# Reading a Nanobody Interface, One Replacement at a Time

## The starting design and how it sits

The target is a DUF1934 domain-containing protein from a Halanaerobiaceae bacterium. The binder is a nanobody, a single antibody domain that reaches its target mainly through three loops, CDR1, CDR2 and CDR3. Residues are numbered sequentially along each chain shown.

Target sequence: MKRKIALSIRNEQDFGQDNTDLLEYKTVAFLYKKNEQYYILYPDENYNGARTYIKIQPEEESIIIYRYEPELQQSFRSGRTTTGRLETPYGIFNLEIDTRSLEIDLDKGELVLRYRLYLEGKYICLNYLKISWDIL

Starting nanobody sequence: QVQLVESGGGLVQSGDSLRLSCTASGRPVSSLLMGWYRQAPGKRRELVADIIVGDITNYADSVKGRFTISRDNTKDTVYLQMNSLKPEDTAVYYCNAKDYFSTREYWGKGTQVTVSS

In the starting model, CDR1 places R27, P28 and S31 against the target's F15, and R27 also forms a salt bridge with the target's D21. L33 of CDR1 joins D50, I52 and N58 of CDR2 around the target's Y90. V53, also in CDR2, touches the target's F93, L119, E120 and K122. In CDR3, Y100 rests on the target's L119, while F101 sits among its L72, L86, L95 and L117. S102 and T103 meet the target's N46 and Y47, and R104 pairs with its D21.

Structures and outcomes alike are computed from a predicted interface, and no experiment has confirmed them. Each design below alters the best design so far, and its replacements are kept only if the prediction improves.

## Y100, V53 and the CDR1 contacts

Problem 1: I52V in CDR2 is joined by Y100R in CDR3. Does I52V + Y100R render the binder less effective at binding the target?

Solution: Yes, much less effective, by prediction. I52 had touched the target's Y90 and F93, and Y100 its L119. With both replaced, the model finds no dependable placement for the binder. Arginine's charge probably suits the nonpolar L119 poorly, though the pair cannot be separated here.

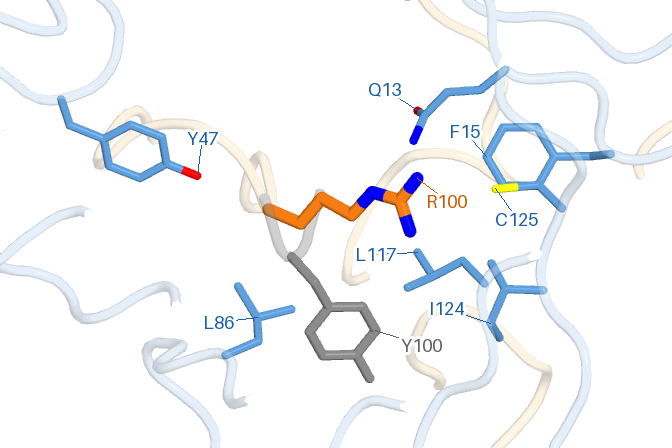
Close-up of Y100R near the target's F15, Y47 and L86, with the old side chain gray, the new one orange and the target's residues blue. Dashes in these pictures mark polar contacts in a single prediction; the text goes by what most predictions agree on, which may be fewer bonds.

Problem 2: V53A shortens a CDR2 side chain. Does V53A give this binder better affinity for the target than the best design so far has?

Solution: No, poorer affinity is predicted. V53 touched the target's F93, L119, E120 and K122; A53 keeps only L119 and K122. The smaller side chain probably covers too little of this patch. The binder's D99 also comes near the target's D21, which has the same charge.

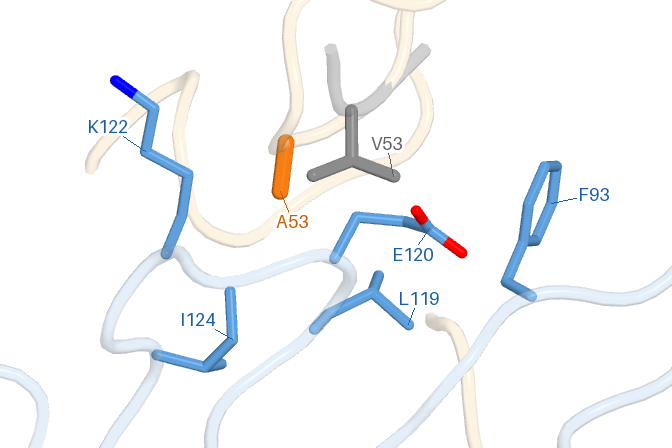
Close-up of V53A beside the target's F93, L119, E120 and K122.

Problem 3: R27Q in CDR1 is paired with I52V in CDR2. How would you describe the impact of R27Q + I52V on binding?

Solution: Strongly negative, most likely. R27 had rested on the target's F15 and paired with its D21, and I52 had touched Y90 and F93. The modelled complex is now too uncertain to read new contacts. Glutamine has no charge to offer D21, a plausible part of the loss.

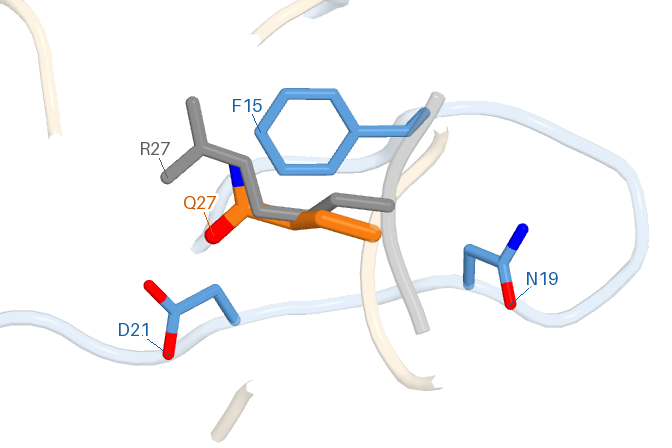
Close-up of R27Q near the target's F15, N19 and D21.

Problem 4: S31T in CDR1 comes together with I52V in CDR2. Does S31T + I52V render the binder less effective at binding the target?

Solution: No, more effective, the model predicts, and this becomes the best design so far. T31 keeps the target's F15 and adds I124, while V52 keeps Y90 but gives up F93. R27 loses its salt bridge with D21. Threonine's extra methyl group may suit the nonpolar neighbors, but the two replacements share the credit.

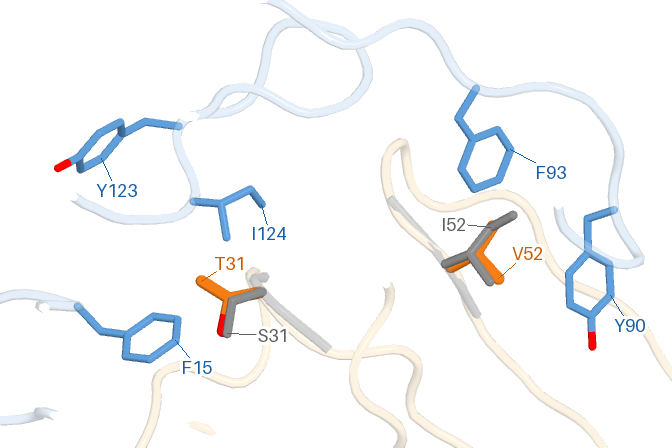
Close-up of S31T and I52V with the target's F15, Y90, F93 and I124.

## R104 and the edges of the loops

Problem 5: G54L in CDR2 is combined with R104K in CDR3. Does G54L + R104K give this binder better affinity for the target than the best design so far has?

Solution: No, the predicted affinity is poorer. G54 had no lasting contact, and L54 now lies against the target's E120, a greasy side chain beside a charged one. K104 keeps the salt bridge with D21 and the contact with L23 but loses the hydrogen bond to the backbone of L22. Either change could contribute.

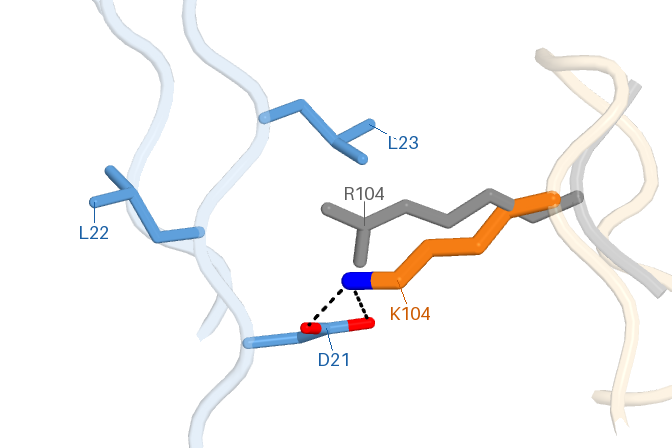
Close-up of R104K by the target's D21, L22 and L23.

Problem 6: R27I in CDR1 is made along with S102N in CDR3. How would you describe the impact of R27I + S102N on binding?

Solution: Strongly negative, most likely. Before the change, R27 lay on the target's F15 and S102 on its N46. Afterward the prediction is too unsure to show where either new side chain goes. The lost contacts alone do not explain so large a drop, and neither replacement can be singled out.

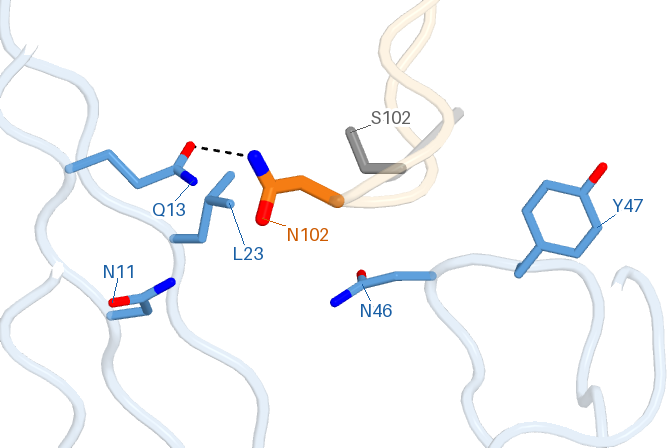
Close-up of S102N near the target's L23, N46 and Y47.

Problem 7: G26P, at the start of CDR1, accompanies Y100L in CDR3. Does G26P + Y100L render the binder less effective at binding the target?

Solution: Yes, much less effective, according to the model. G26 had only grazed the target's N19, whereas Y100 had rested on L119. The new complex has no trustworthy arrangement. Leucine is nonpolar but lacks tyrosine's aromatic ring, which may matter, though proline's rigidity at position 26 could also be to blame.

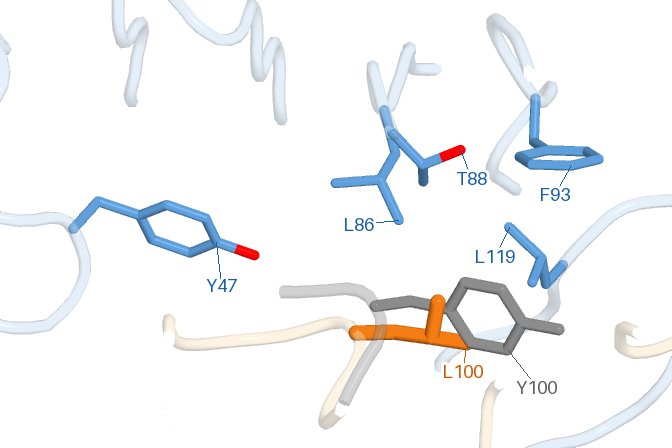
Close-up of Y100L among the target's L86, F93 and L119.

Problem 8: K98R swaps one positive side chain for another in CDR3. Does K98R give this binder better affinity for the target than the best design so far has?

Solution: No, poorer affinity is expected. K98 had no lasting contact with the target, and R98 only brushes Y90. The charge is unchanged, and the contacts do not explain the loss.

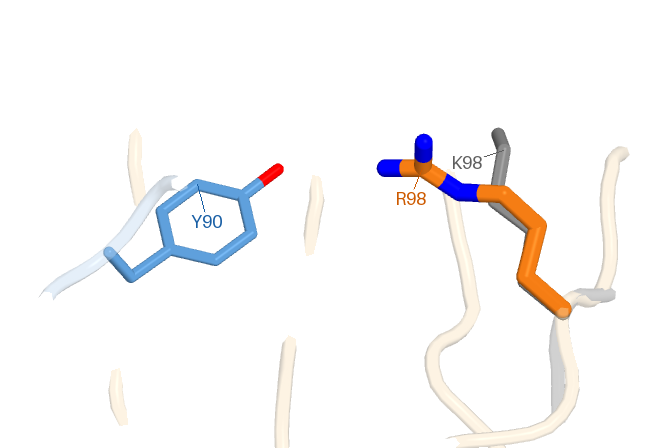
Close-up of K98R by the target's Y90.

Problem 9: G26S in CDR1 is tested with R104Y in CDR3. How would you describe the impact of G26S + R104Y on binding?

Solution: Strongly negative, most likely. S26 merely grazes the target's F15, N19 and T20. Y104 still touches L23 and gains a hydrogen bond to N46, but loses R104's links to D21 and to the backbone of L22. T103 gains contact with N48, while V53 loses E120. Tyrosine cannot replace arginine's positive charge beside D21, a likely contributor.

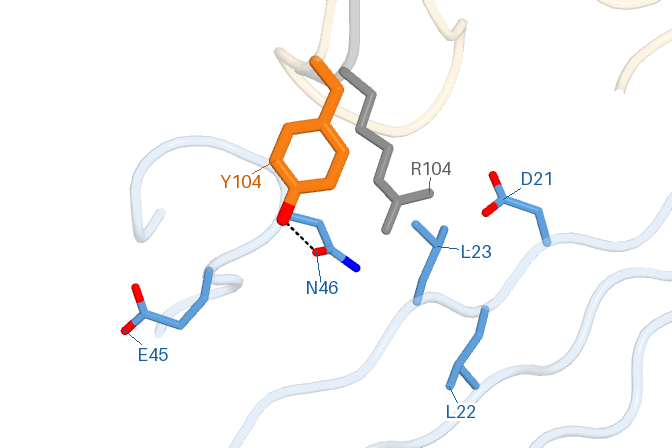
Close-up of R104Y near the target's D21, L22, L23 and N46.

## The tip of CDR3

Problem 10: Y100W and T103P both fall in CDR3. Does Y100W + T103P render the binder less effective at binding the target?

Solution: Yes, much less effective, by prediction. W100 leaves the target's L119 for L86, T88 and Y90. P103 touches L23 and N46 but loses T103's backbone pairing with N46, as might be expected because proline has no backbone N–H. Elsewhere, T31 loses F15, V53 loses K122, and F101 trades L72 for L119. New backbone hydrogen bonds from Q1 and G26 to N19 do not make up for this.

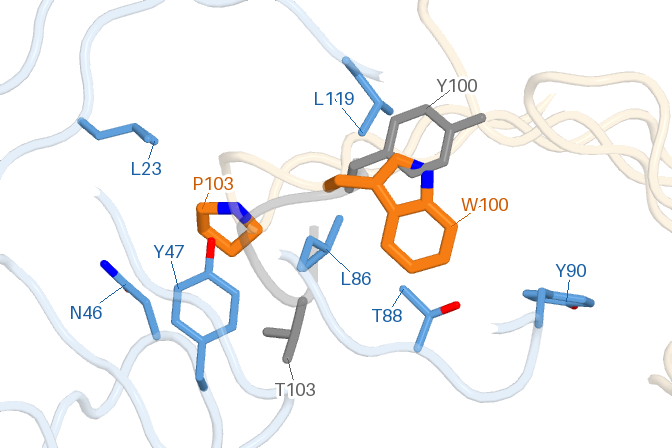
Close-up of Y100W and T103P with the target's N46, Y47, L86, T88 and Y90.

Problem 11: K98R returns, now with S102T, also in CDR3. Does K98R + S102T give this binder better affinity for the target than the best design so far has?

Solution: Yes, better affinity is predicted, and both replacements are carried forward. T102 still touches the target's N46, as S102 did, and R98 has no lasting contact. The listed contacts therefore do not explain the gain. Because K98R alone was predicted to do harm, S102T or the combination is the likelier source.

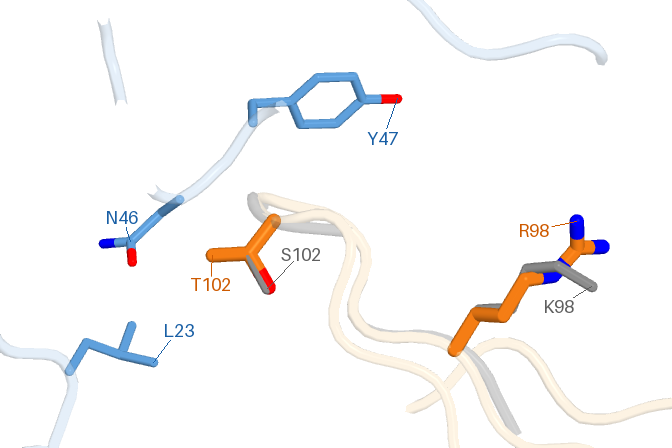
Close-up of S102T and K98R near the target's L23, N46 and Y47.

Problem 12: Y100Q is made alone in CDR3. How would you describe the impact of Y100Q on binding?

Solution: Strongly negative, most likely. Y100 had rested on the target's F93 and L119; with Q100 the model cannot place the binder reliably. This time no partner shares the blame. Glutamine is polar and has no aromatic ring, a poor match for nonpolar neighbors.

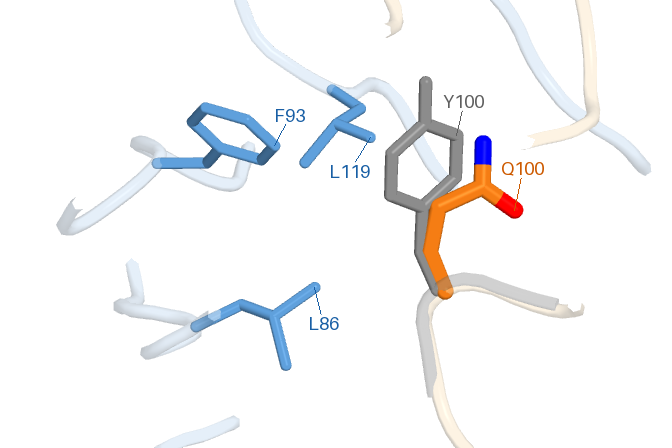
Close-up of Y100Q by the target's L86, F93 and L119.

Problem 13: N58Q, near CDR2, is joined by T103D in CDR3. Does N58Q + T103D render the binder less effective at binding the target?

Solution: Yes, less effective, the prediction says. Q58 still touches the target's Y90. D103 keeps the backbone pairing with N46 and the contact with Y47, and adds a hydrogen bond to the backbone of N48. Y100 also reaches L86. On contacts alone this looks no worse, so the loss remains unexplained.

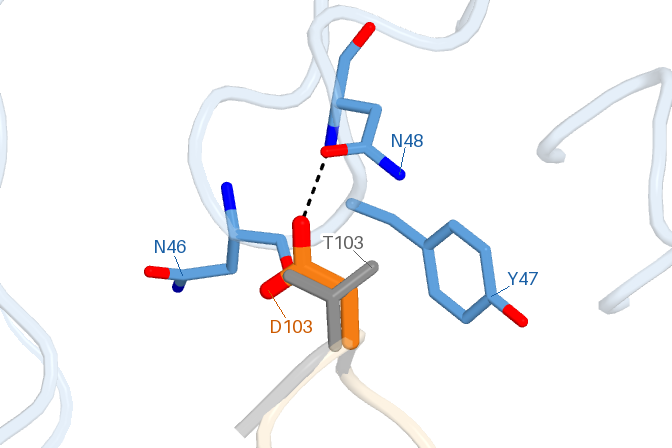
Close-up of T103D with the target's N46, Y47 and N48.

## CDR1 and the nonpolar center

Problem 14: T31N changes one CDR1 side chain. Does T31N give this binder better affinity for the target than the best design so far has?

Solution: No, much poorer affinity is predicted. N31 touches the target's F15 and I124, just as T31 did, so the contacts do not account for the drop. Asparagine's more polar side chain may be less at ease beside these nonpolar residues.

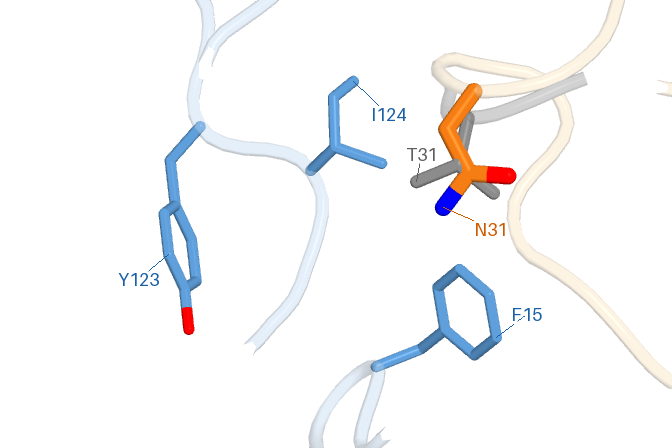
Close-up of T31N beside the target's F15, Y123 and I124.

Problem 15: F101L and R104G both alter CDR3. How would you describe the impact of F101L + R104G on binding?

Solution: Strongly negative, most likely. F101 had sat among the target's L72, L86, L95 and L117, with its backbone hydrogen-bonded to R67. R104 had paired with D21, bonded to the backbone of L22 and touched L23. The model now offers no firm arrangement. Glycine has no side chain to replace arginine's contacts, but the effect of F101L cannot be separated.

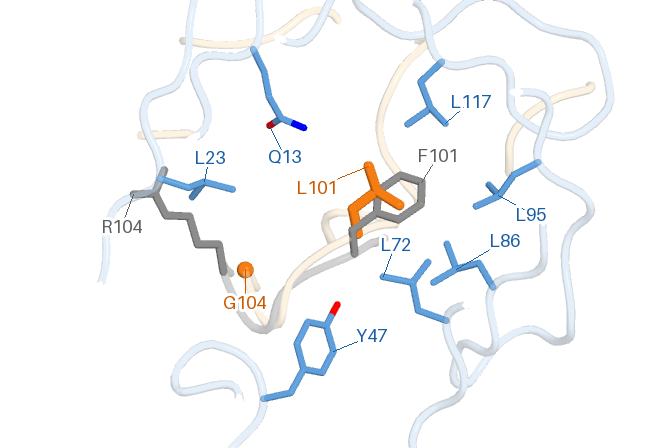
Close-up of F101L and R104G near the target's L23, L72, L86, L95 and L117.

Problem 16: L33I exchanges two nonpolar side chains of similar size in CDR1. Does L33I render the binder less effective at binding the target?

Solution: No, more effective, by prediction, and I33 joins the best design so far. It touches the target's Y90, as L33 did, while Y100 additionally reaches L86. The different shape of isoleucine may suit this spot, but Y100 also gained L86 in the weaker N58Q + T103D design, so that contact is not a sufficient explanation.

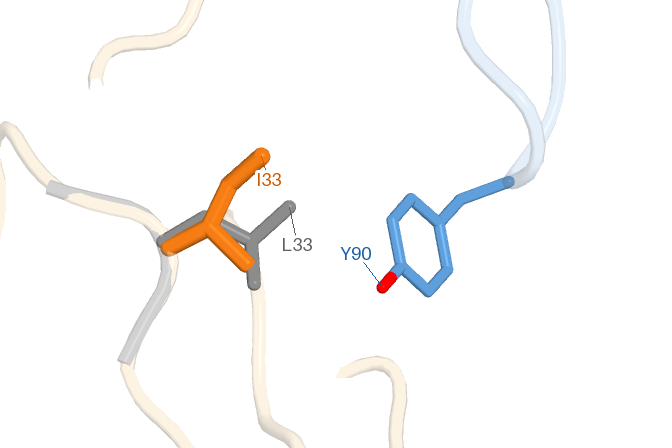
Close-up of L33I by the target's Y90.

Problem 17: Y100T and T103S are made together in CDR3. Does Y100T + T103S give this binder better affinity for the target than the best design so far has?

Solution: No, much poorer affinity is predicted. Y100 had touched the target's L86, F93 and L119, and T103 had paired with N46 and touched Y47. Neither new side chain has a dependable position in the model. Threonine is smaller than tyrosine and not aromatic, so it probably fills this site less well, though T103S may also contribute.

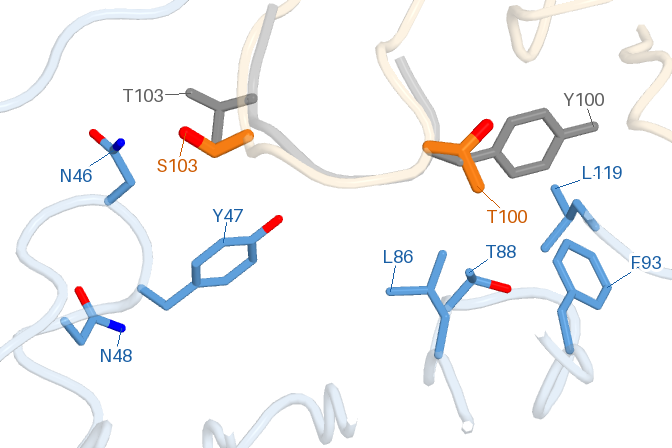
Close-up of Y100T and T103S with the target's N46, Y47, L86, F93 and L119.

## What this target wants from a binder

The overall best is the design completed by L33I. It carries S31T, I52V, K98R, S102T and L33I, and is predicted to bind far better than the start.

Final nanobody sequence: QVQLVESGGGLVQSGDSLRLSCTASGRPVSTLIMGWYRQAPGKRRELVADIVVGDITNYADSVKGRFTISRDNTKDTVYLQMNSLKPEDTAVYYCNARDYFTTREYWGKGTQVTVSS

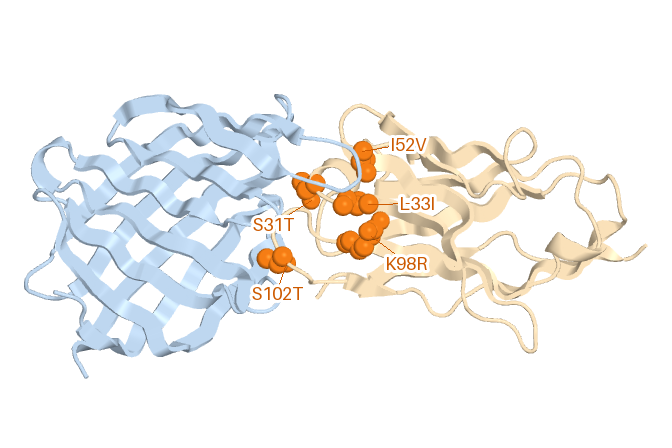
The whole final complex, with the target pale blue, the binder pale orange and the side chains that differ from the start shown as orange spheres.

The predictions favor an aromatic, nonpolar center in CDR3. Keep tyrosine at 100, facing the target's L86, F93 and L119: arginine, leucine, tryptophan, glutamine and threonine all fare much worse there, although only glutamine was tried alone. Keep phenylalanine at 101 among the target's leucines; leucine was tested there only alongside the loss of R104.

Around that center, the predictions favor valine over alanine at 53, and isoleucine over leucine at 33 by the target's Y90. Valine at 52 is acceptable in the best design, but its own effect is not isolated. At 31, near the target's F15 and I124, threonine is the safest choice and asparagine is one to avoid.

At the edge, arginine at 104 suits the target's acidic D21. Lysine, tyrosine and glycine all fare worse, each with a partner. Arginine at 27 also looks worth keeping, even without a salt bridge, since glutamine and isoleucine both fail in pairs. Near the target's N46, threonine is favored at 103, where proline, aspartate and serine all lose in pairs, and it appears in the best design at 102. Arginine at 98 depends on its setting: it is unfavorable alone but accepted alongside T102, and in the final model it hydrogen-bonds to the target's Y90.

Above all, avoid putting polar or charged side chains in place of Y100, and do not judge a design by its contacts alone: several predicted losses here kept most of theirs.